A phenylalanine, set among tyrosines on the strands of a barrel, marks this binding site. The target is an outer membrane protein beta-barrel domain-containing protein from Flavobacteriaceae, and the binder is a nanobody.

Target sequence: MKIFTIILFFTSLSYSQITKNNWLVGGSGNFKTTKTEKLSDGTKPYDDRTIFSFSPNVGYFFYDKLAGGISLSYTYDNIYNQKYQYFGVGPFVRYYFLKTDKQINLFFQGNYYYYQGGGKTQDGNDTGKFHNNGYGFKAGTSVFLNSSVAIELTLDYISNKLNSEFKENTIMAGIGFQIHLEK

Starting nanobody: QVQLVESGGGSVQAGGSLRLSCAASGSTLPITAAAWFRQAPGKGREGVAVIAGRPYYADAVKGRFTISQDNAKNTLYLQMNSLKPEDTAMYYCAAITLMQSGRGGFDPSDYLYWGQGTQVTVSS

Modelled complex:
Amino acid sequence: MKIFTIILFFTSLSYSQITKNNWLVGGSGNFKTTKTEKLSDGTKPYDDRTIFSFSPNVGYFFYDKLAGGISLSYTYDNIYNQKYQYFGVGPFVRYYFLKTDKQINLFFQGNYYYYQGGGKTQDGNDTGKFHNNGYGFKAGTSVFLNSSVAIELTLDYISNKLNSEFKENTIMAGIGFQIHLEK
Amino acid sequence: QVQLVESGGGSVQAGGSLRLSCAASGSTLPITAAAWFRQAPGKGREGVAVIAGRPYYADAVKGRFTISQDNAKNTLYLQMNSLKPEDTAMYYCAAITLMQSGRGGFDPSDYLYWGQGTQVTVSS
């Protein structure tokens, strides 16, 4: 009974939530934790690393299936019992691959971020402020729950500048939601 | 960019002590792990001590060497006591910054930033 109701609800929503002049307001997050075996026996460095990110966004569909806008990000990074937090802002562009009337769609997104942040050492001393920039790509699936709200599952690729010669590339899984506002 | 400059090397007799320093400058990102490596003539570069939240040491130097870090001065130290002729090598400091995905370990490939090195010579 309840499963049948959920299926009917999805199939009865035929709105085009990704058409020109619609708005996209939402957010996404990812979580990564790692354990290094070099640290597990006590003779090697190190402790687990935990990274949590949350990225709210506002976008606008300039064309069917194509949105652009501004994304913010907040990241918490606990490495070696040192706690860092940084805030990012930048533009994004998103494209949906399937037709505008699909309840399940695929998208690709590009982001640029400028970051500022700080942290504390294991002893509680401030690390001072820092800044950086990076770009990222996101590939995901969007599942529309109704005419306005979609859930998304993503693979996030992030490339952060380390210096003039090197970049750090990271892949993480993400989850998000978007509220699609029709004009 | 990040510059690491070692100092404090020199010559000392066996049983003596030296304190190496590594000053970091030009970083836009915090240093999250740092290490000392050494290279003796004709040998590969080997890890000596790592500080990544807490200190870690190679077996050959445990109990004799102490790694420490002064975040206020952005400086890494290696206190070397009870020095042996086998400790004779060029000593390098190395670092990892925030946003780098690598781990602070004893493998030279873990580190992006390196100093020029400082010579330590221990005579019999």

However plausible they look, all structures and binding effects here are computed, not measured. Numbering is sequential along each chain, without an antibody scheme. Mutations are always in the binder, and each design is built from and compared with the incumbent, the best so far.

## Design 1

Y56F+Y113Q scores level with the starting nanobody, which remains the incumbent. In CDR2, Phe56 rests on target Lys44 and Pro45 just as tyrosine does. In CDR3, Gln113 gives up contact with target Leu162 and Asn163, suggesting that those interactions contribute little.

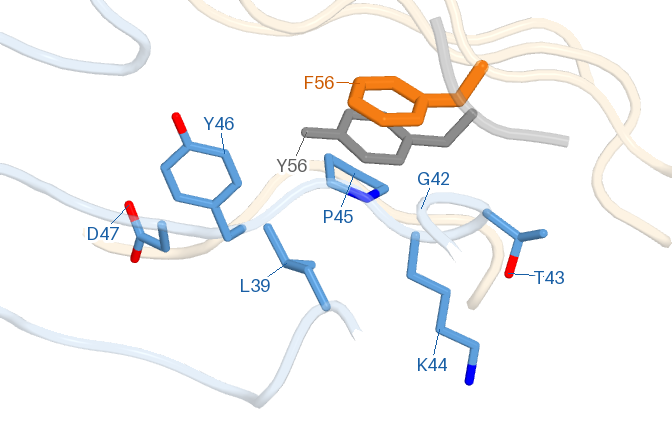
Y56F near target Lys44 and Pro45, with the old side chain gray, the new one orange and target residues blue. Here and below, any dashes link polar atoms that lie close in one sampled model; the discussion ignores those that don't recur across predictions.

## Design 2

T28S+Y113W leaves predicted binding about the same and is not kept. Ser28 in CDR1 adds a hydrogen bond to the backbone of target His131. Trp113 trades a hydrogen bond for broader packing on target Leu162, Asn163 and Phe166. New contacts need not bring a net gain.

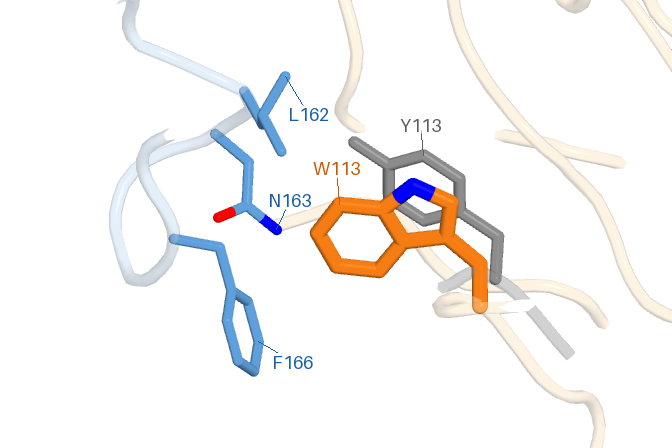
Y113W beside target Leu162, Asn163 and Phe166.

## Design 3

Q100K+S101L+Y113R comes out far behind in the prediction, with no reliable binding mode. Leucine cannot make the side-chain hydrogen bond that links Ser101 to target Glu168. Lys100 would also put positive charge where the CDR3 backbone meets target Arg49. Either could contribute.

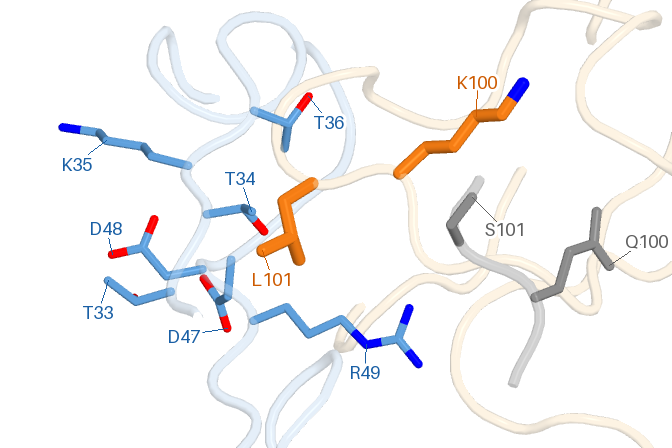
Q100K+S101L laid onto the earlier pose, near target Asp47, Asp48 and Arg49.

## Design 4

T32V+M99F is predicted to bind better and becomes the incumbent. Val32 in CDR1 keeps threonine's packing on target Ile79, Tyr80 and Tyr84 and its backbone hydrogen bond to Gln82. Phe99 in CDR3 stays against target Tyr86, Asn132 and Asn160, exchanging Tyr115 for Phe130. Both nonpolar side chains plausibly suit this aromatic surface, but their contributions cannot be separated.

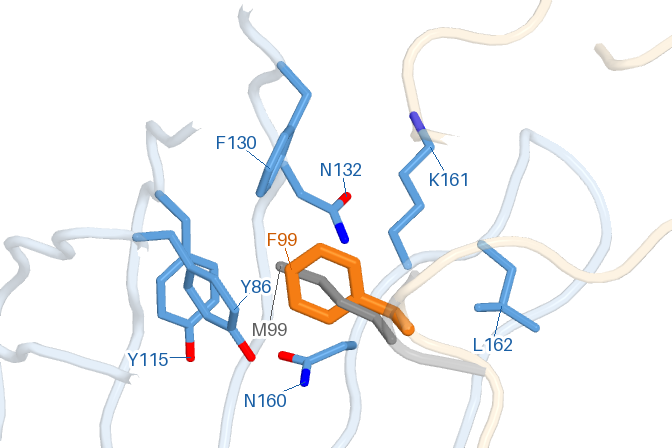
M99F among target Tyr86, Tyr115 and Phe130.

## Design 5

P30K+G53R+Y113L scores far below the incumbent and cannot be placed with confidence. It removes a rigid CDR1 proline from target Tyr84 and Phe130, along with Tyr113's hydrogen bond to target Asn163. Arginine may also crowd the spot where Gly53 grazes target Tyr80 and Gln82.

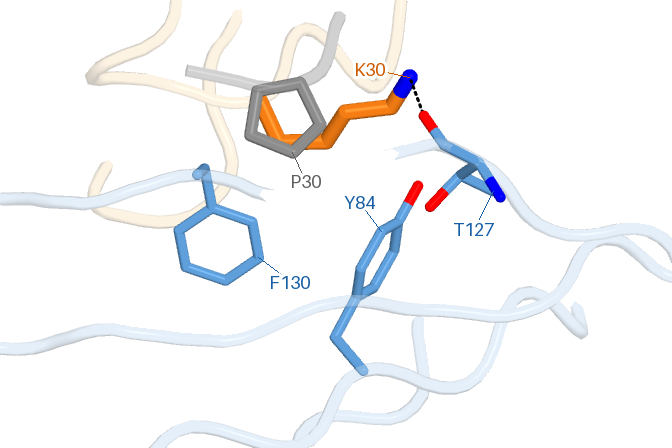
P30K near target Tyr84 and Phe130.

## Design 6

With F99R+G102N, predicted binding is far weaker and the pose is uncertain. Arg99 would bring a charge into phenylalanine's place against target Tyr86 and Phe130, where shedding water is probably costly. Asn102 may restrict a flexible stretch of CDR3 near target Tyr80.

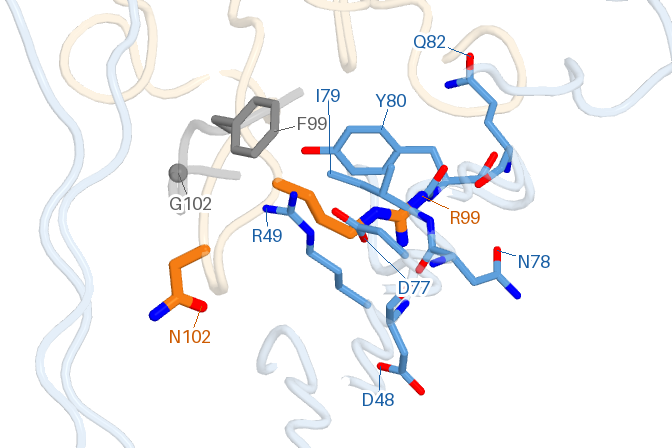
F99R+G102N overlaid on the earlier pose, with target Arg49, Asp77 and Tyr80.

## Design 7

I96N+L98S is predicted to bind far worse, and no convincing complex emerges. Serine is likely too small and polar to replace Leu98 against target Tyr84 and Phe130. Ile96 has no lasting target contact, so any effect there may come through the shape of CDR3.

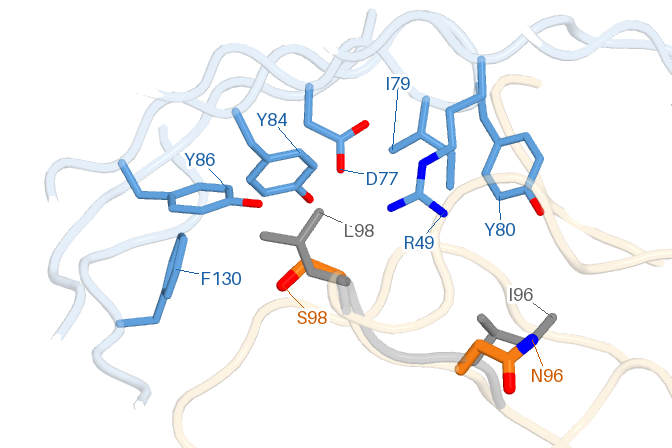
I96N+L98S on the earlier pose, with target Tyr84, Tyr86 and Phe130.

## Design 8

L29Y+L98V falls far behind in the prediction. Tyr29 in CDR1 gains packing on target Phe130 and hydrogen bonds to Asn132 and the Lys161 backbone. The shorter Val98 still reaches target Tyr84 but loses Phe130. That loss may outweigh the gains, though the bulky tyrosine could carry its own cost.

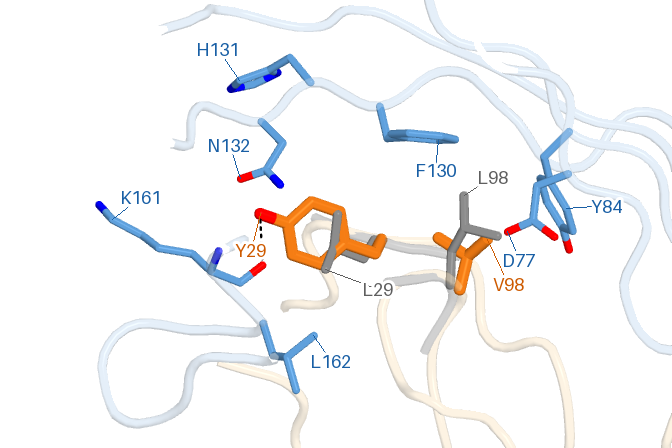
L29Y+L98V beside target Tyr84, Phe130 and Asn132.

## Design 9

Y56F+Y57V+G105Y scores above the incumbent and replaces it. Where Gly105 only brushes target Pro45, Tyr105 lies against Leu39, Pro45 and Tyr46. Neither Phe56 nor Val57 touches the target consistently here. Filling space between CDR3 and this target loop is the likeliest benefit, though it is not tested alone.

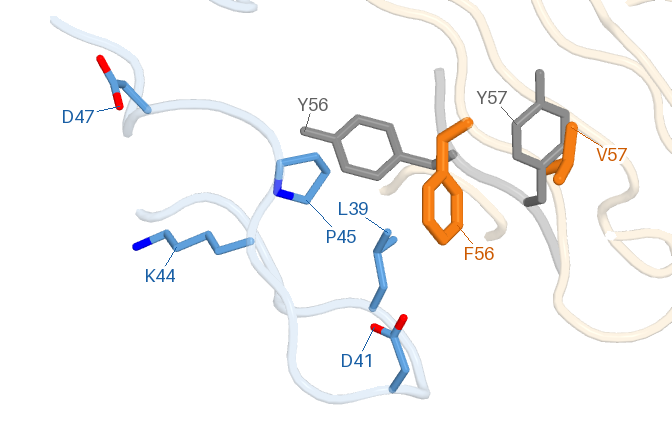
Y56F+Y57V with target Leu39, Lys44 and Pro45.

## Design 10

F99Y+L112F is predicted to bind far more weakly, without a dependable pose. Tyrosine's extra hydroxyl may not fit where Phe99 meets target Tyr86, Phe130 and Asn160. Alternatively, Phe112 may be too bulky for leucine's place on target Leu162 and Phe166.

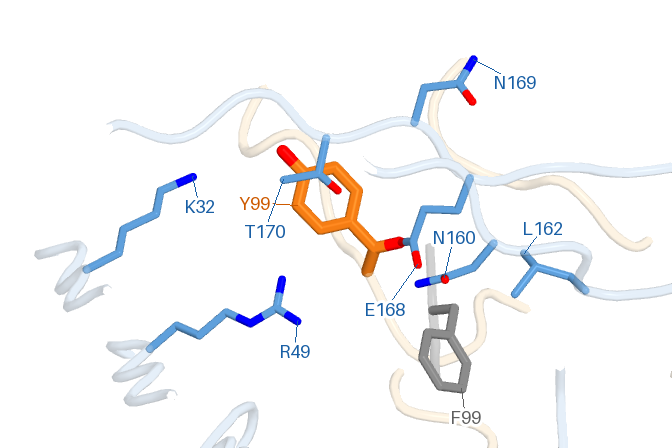
F99Y with target Asn160, Leu162 and Glu168.

## Design 11

L98V+R103L scores far below the incumbent, and its placement is unresolved. Arg103's contact with target Thr34 is at stake, but this is also another setback involving a shortened Leu98. Its reach toward target Phe130 seems to matter.

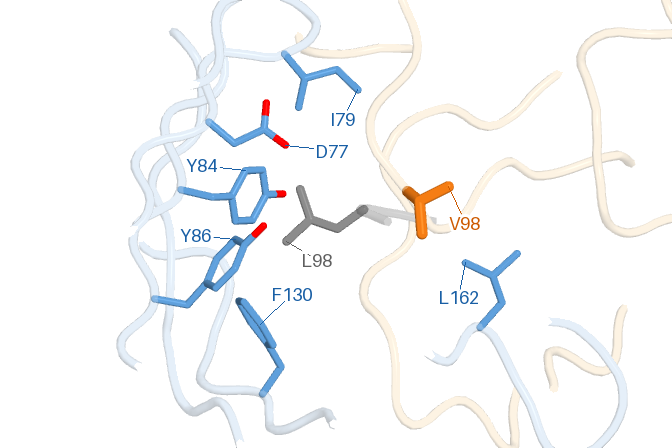
L98V superimposed on the earlier pose, near target Tyr84 and Phe130.

## Design 12

R103A+Y105V comes out ahead in the prediction and is carried forward. Val105 preserves the packing on target Leu39, Pro45 and Tyr46, and Ala103 touches target Thr36 instead of Thr34. Both form backbone hydrogen bonds to target Glu37. Elsewhere, binder Gly102 bonds to target Arg49, and binder Phe99 reaches target Tyr115. Smaller side chains apparently let the CDR3 backbone settle closer.

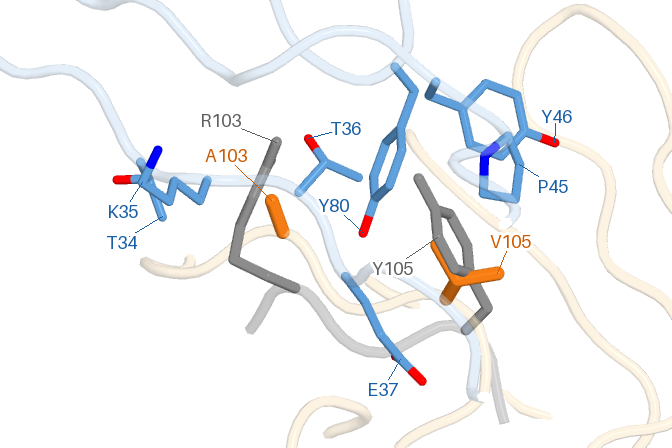
R103A+Y105V beside target Thr36, Glu37, Pro45 and Tyr46.

## Design 13

F56Y+F99M+V105G, a return to starting residues at these positions, is predicted to bind far worse. Tyr56 and Met99 keep the same partners, but Gly105 loses valine's hold on the target loop, and Ala103's backbone bond to target Glu37 disappears. The contacts point to position 105 without excluding the others.

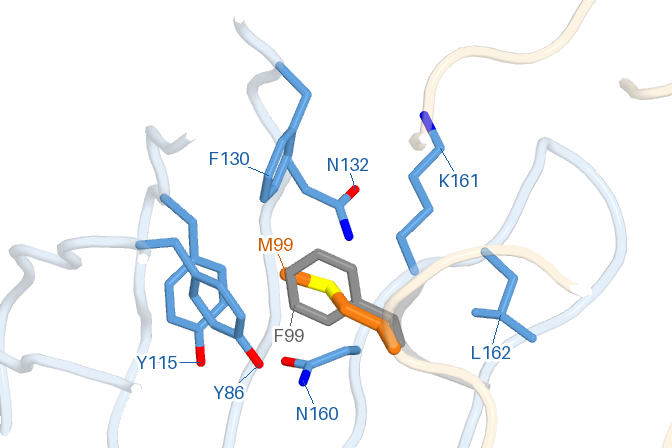
F99M among target Tyr86, Tyr115 and Phe130.

## Design 14

Predicted binding is far weaker for A33I+G53D+P55W, which finds no trustworthy pose. Ala33 in CDR1 sits against target Tyr80, while Gly53 and Pro55 in CDR2 skim target Gln82 and Tyr46, respectively. Every replacement is larger, so crowding is a reasonable guess.

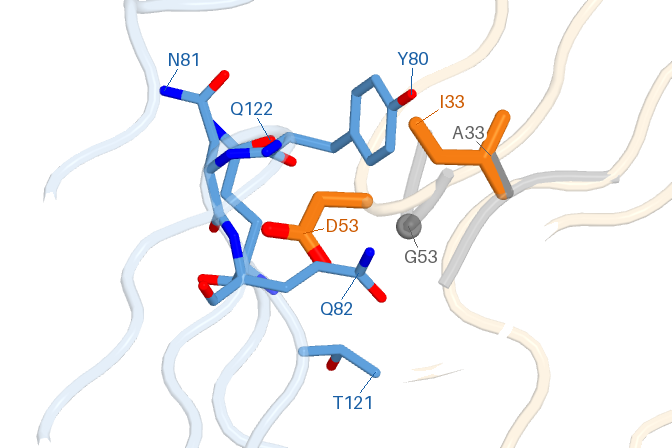
A33I+G53D laid onto the earlier pose, near target Tyr80 and Gln82.

## Design 15

V32W+A52L+F99L lands far behind in the prediction, with its binding mode in doubt. Val32 and Ala52 both touch target Tyr80, where extra bulk may not fit. Leu99 also gives up a flat ring that probably complements the target's aromatic patch.

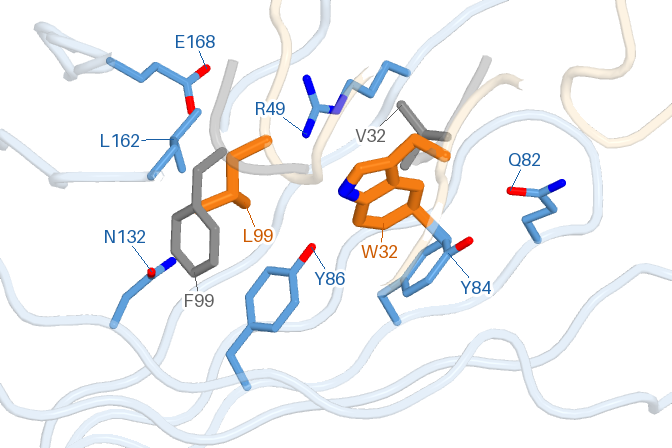
V32W+F99L with target Gln82, Tyr84 and Tyr86.

## Design 16

P55A+F56R is predicted to bind more weakly. Arg56 forms a salt bridge with target Asp47 but abandons the incumbent's packing on target Leu39 and Pro45, while Ala55 loses only a glancing contact. Because charged groups already interact well with water, the bridge may not repay the lost packing.

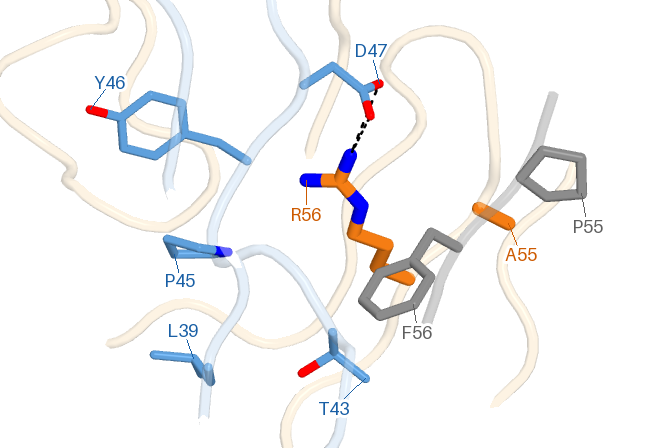
P55A+F56R near target Leu39, Pro45 and Asp47.

## Design 17

V32I+F56Y+V105G scores far below the incumbent. Ile32 and Tyr56 retain their predecessors' contacts, whereas Gly105 leaves the target loop and Ala103 again loses its bond to target Glu37. This strengthens the case for a side chain at 105, although F56Y accompanies the reversion both times.

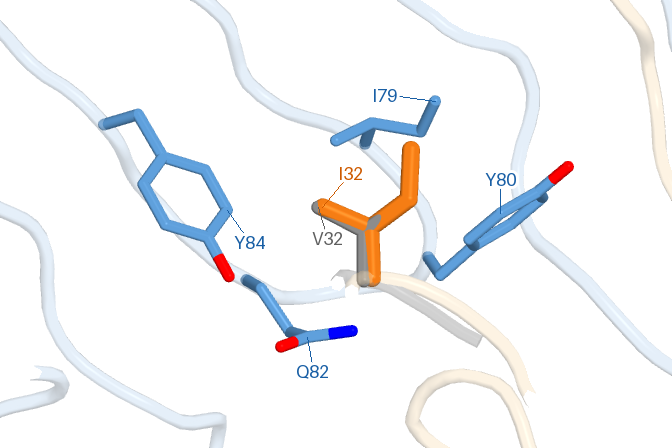
V32I beside target Ile79, Tyr80 and Tyr84.

## The resulting nanobody

Design 12 is the overall best. It carries T32V+Y56F+Y57V+M99F+R103A+G105V and is predicted to bind far more tightly than the start, with a confidently modelled interface.

Final sequence: QVQLVESGGGSVQAGGSLRLSCAASGSTLPIVAAAWFRQAPGKGREGVAVIAGRPFVADAVKGRFTISQDNAKNTLYLQMNSLKPEDTAMYYCAAITLFQSGAGVFDPSDYLYWGQGTQVTVSS

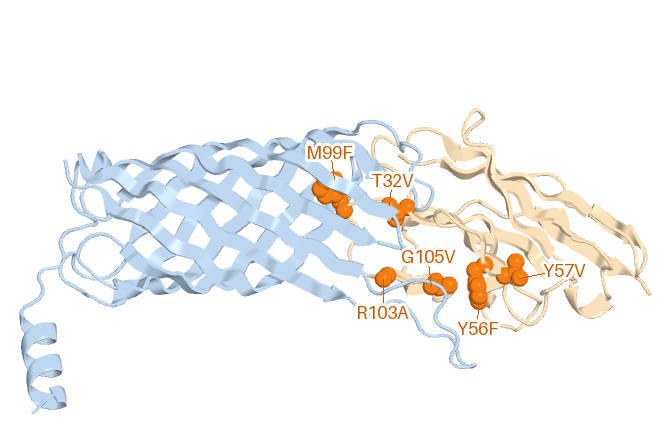
The final complex, with the target pale blue, the binder pale orange and mutated side chains as orange spheres.

## What this target wants

The predictions favor nonpolar packing on the target's Tyr84, Tyr86 and Phe130, supplied by binder Pro30, Leu98 and Phe99. Around target Tyr80, they favor compact binder residues: Val32, Ala33 and Ala52. The target loop bearing Leu39 and Pro45 suits binder Phe56 and a hydrophobic side chain at 105, with Val105 alongside Ala103 faring best. Between these patches, the CDR3 backbone hydrogen-bonds to target Glu37 and Arg49, and binder Ser101 to target Glu168. Binder positions 28 and 113 appear more tolerant.

Since the mutations come in groups, individual preferences remain inferences. With that caveat, the predictions argue against shortening Leu98, replacing Phe99, returning to glycine at 105, adding bulk near target Tyr80, or trading nonpolar packing for charge.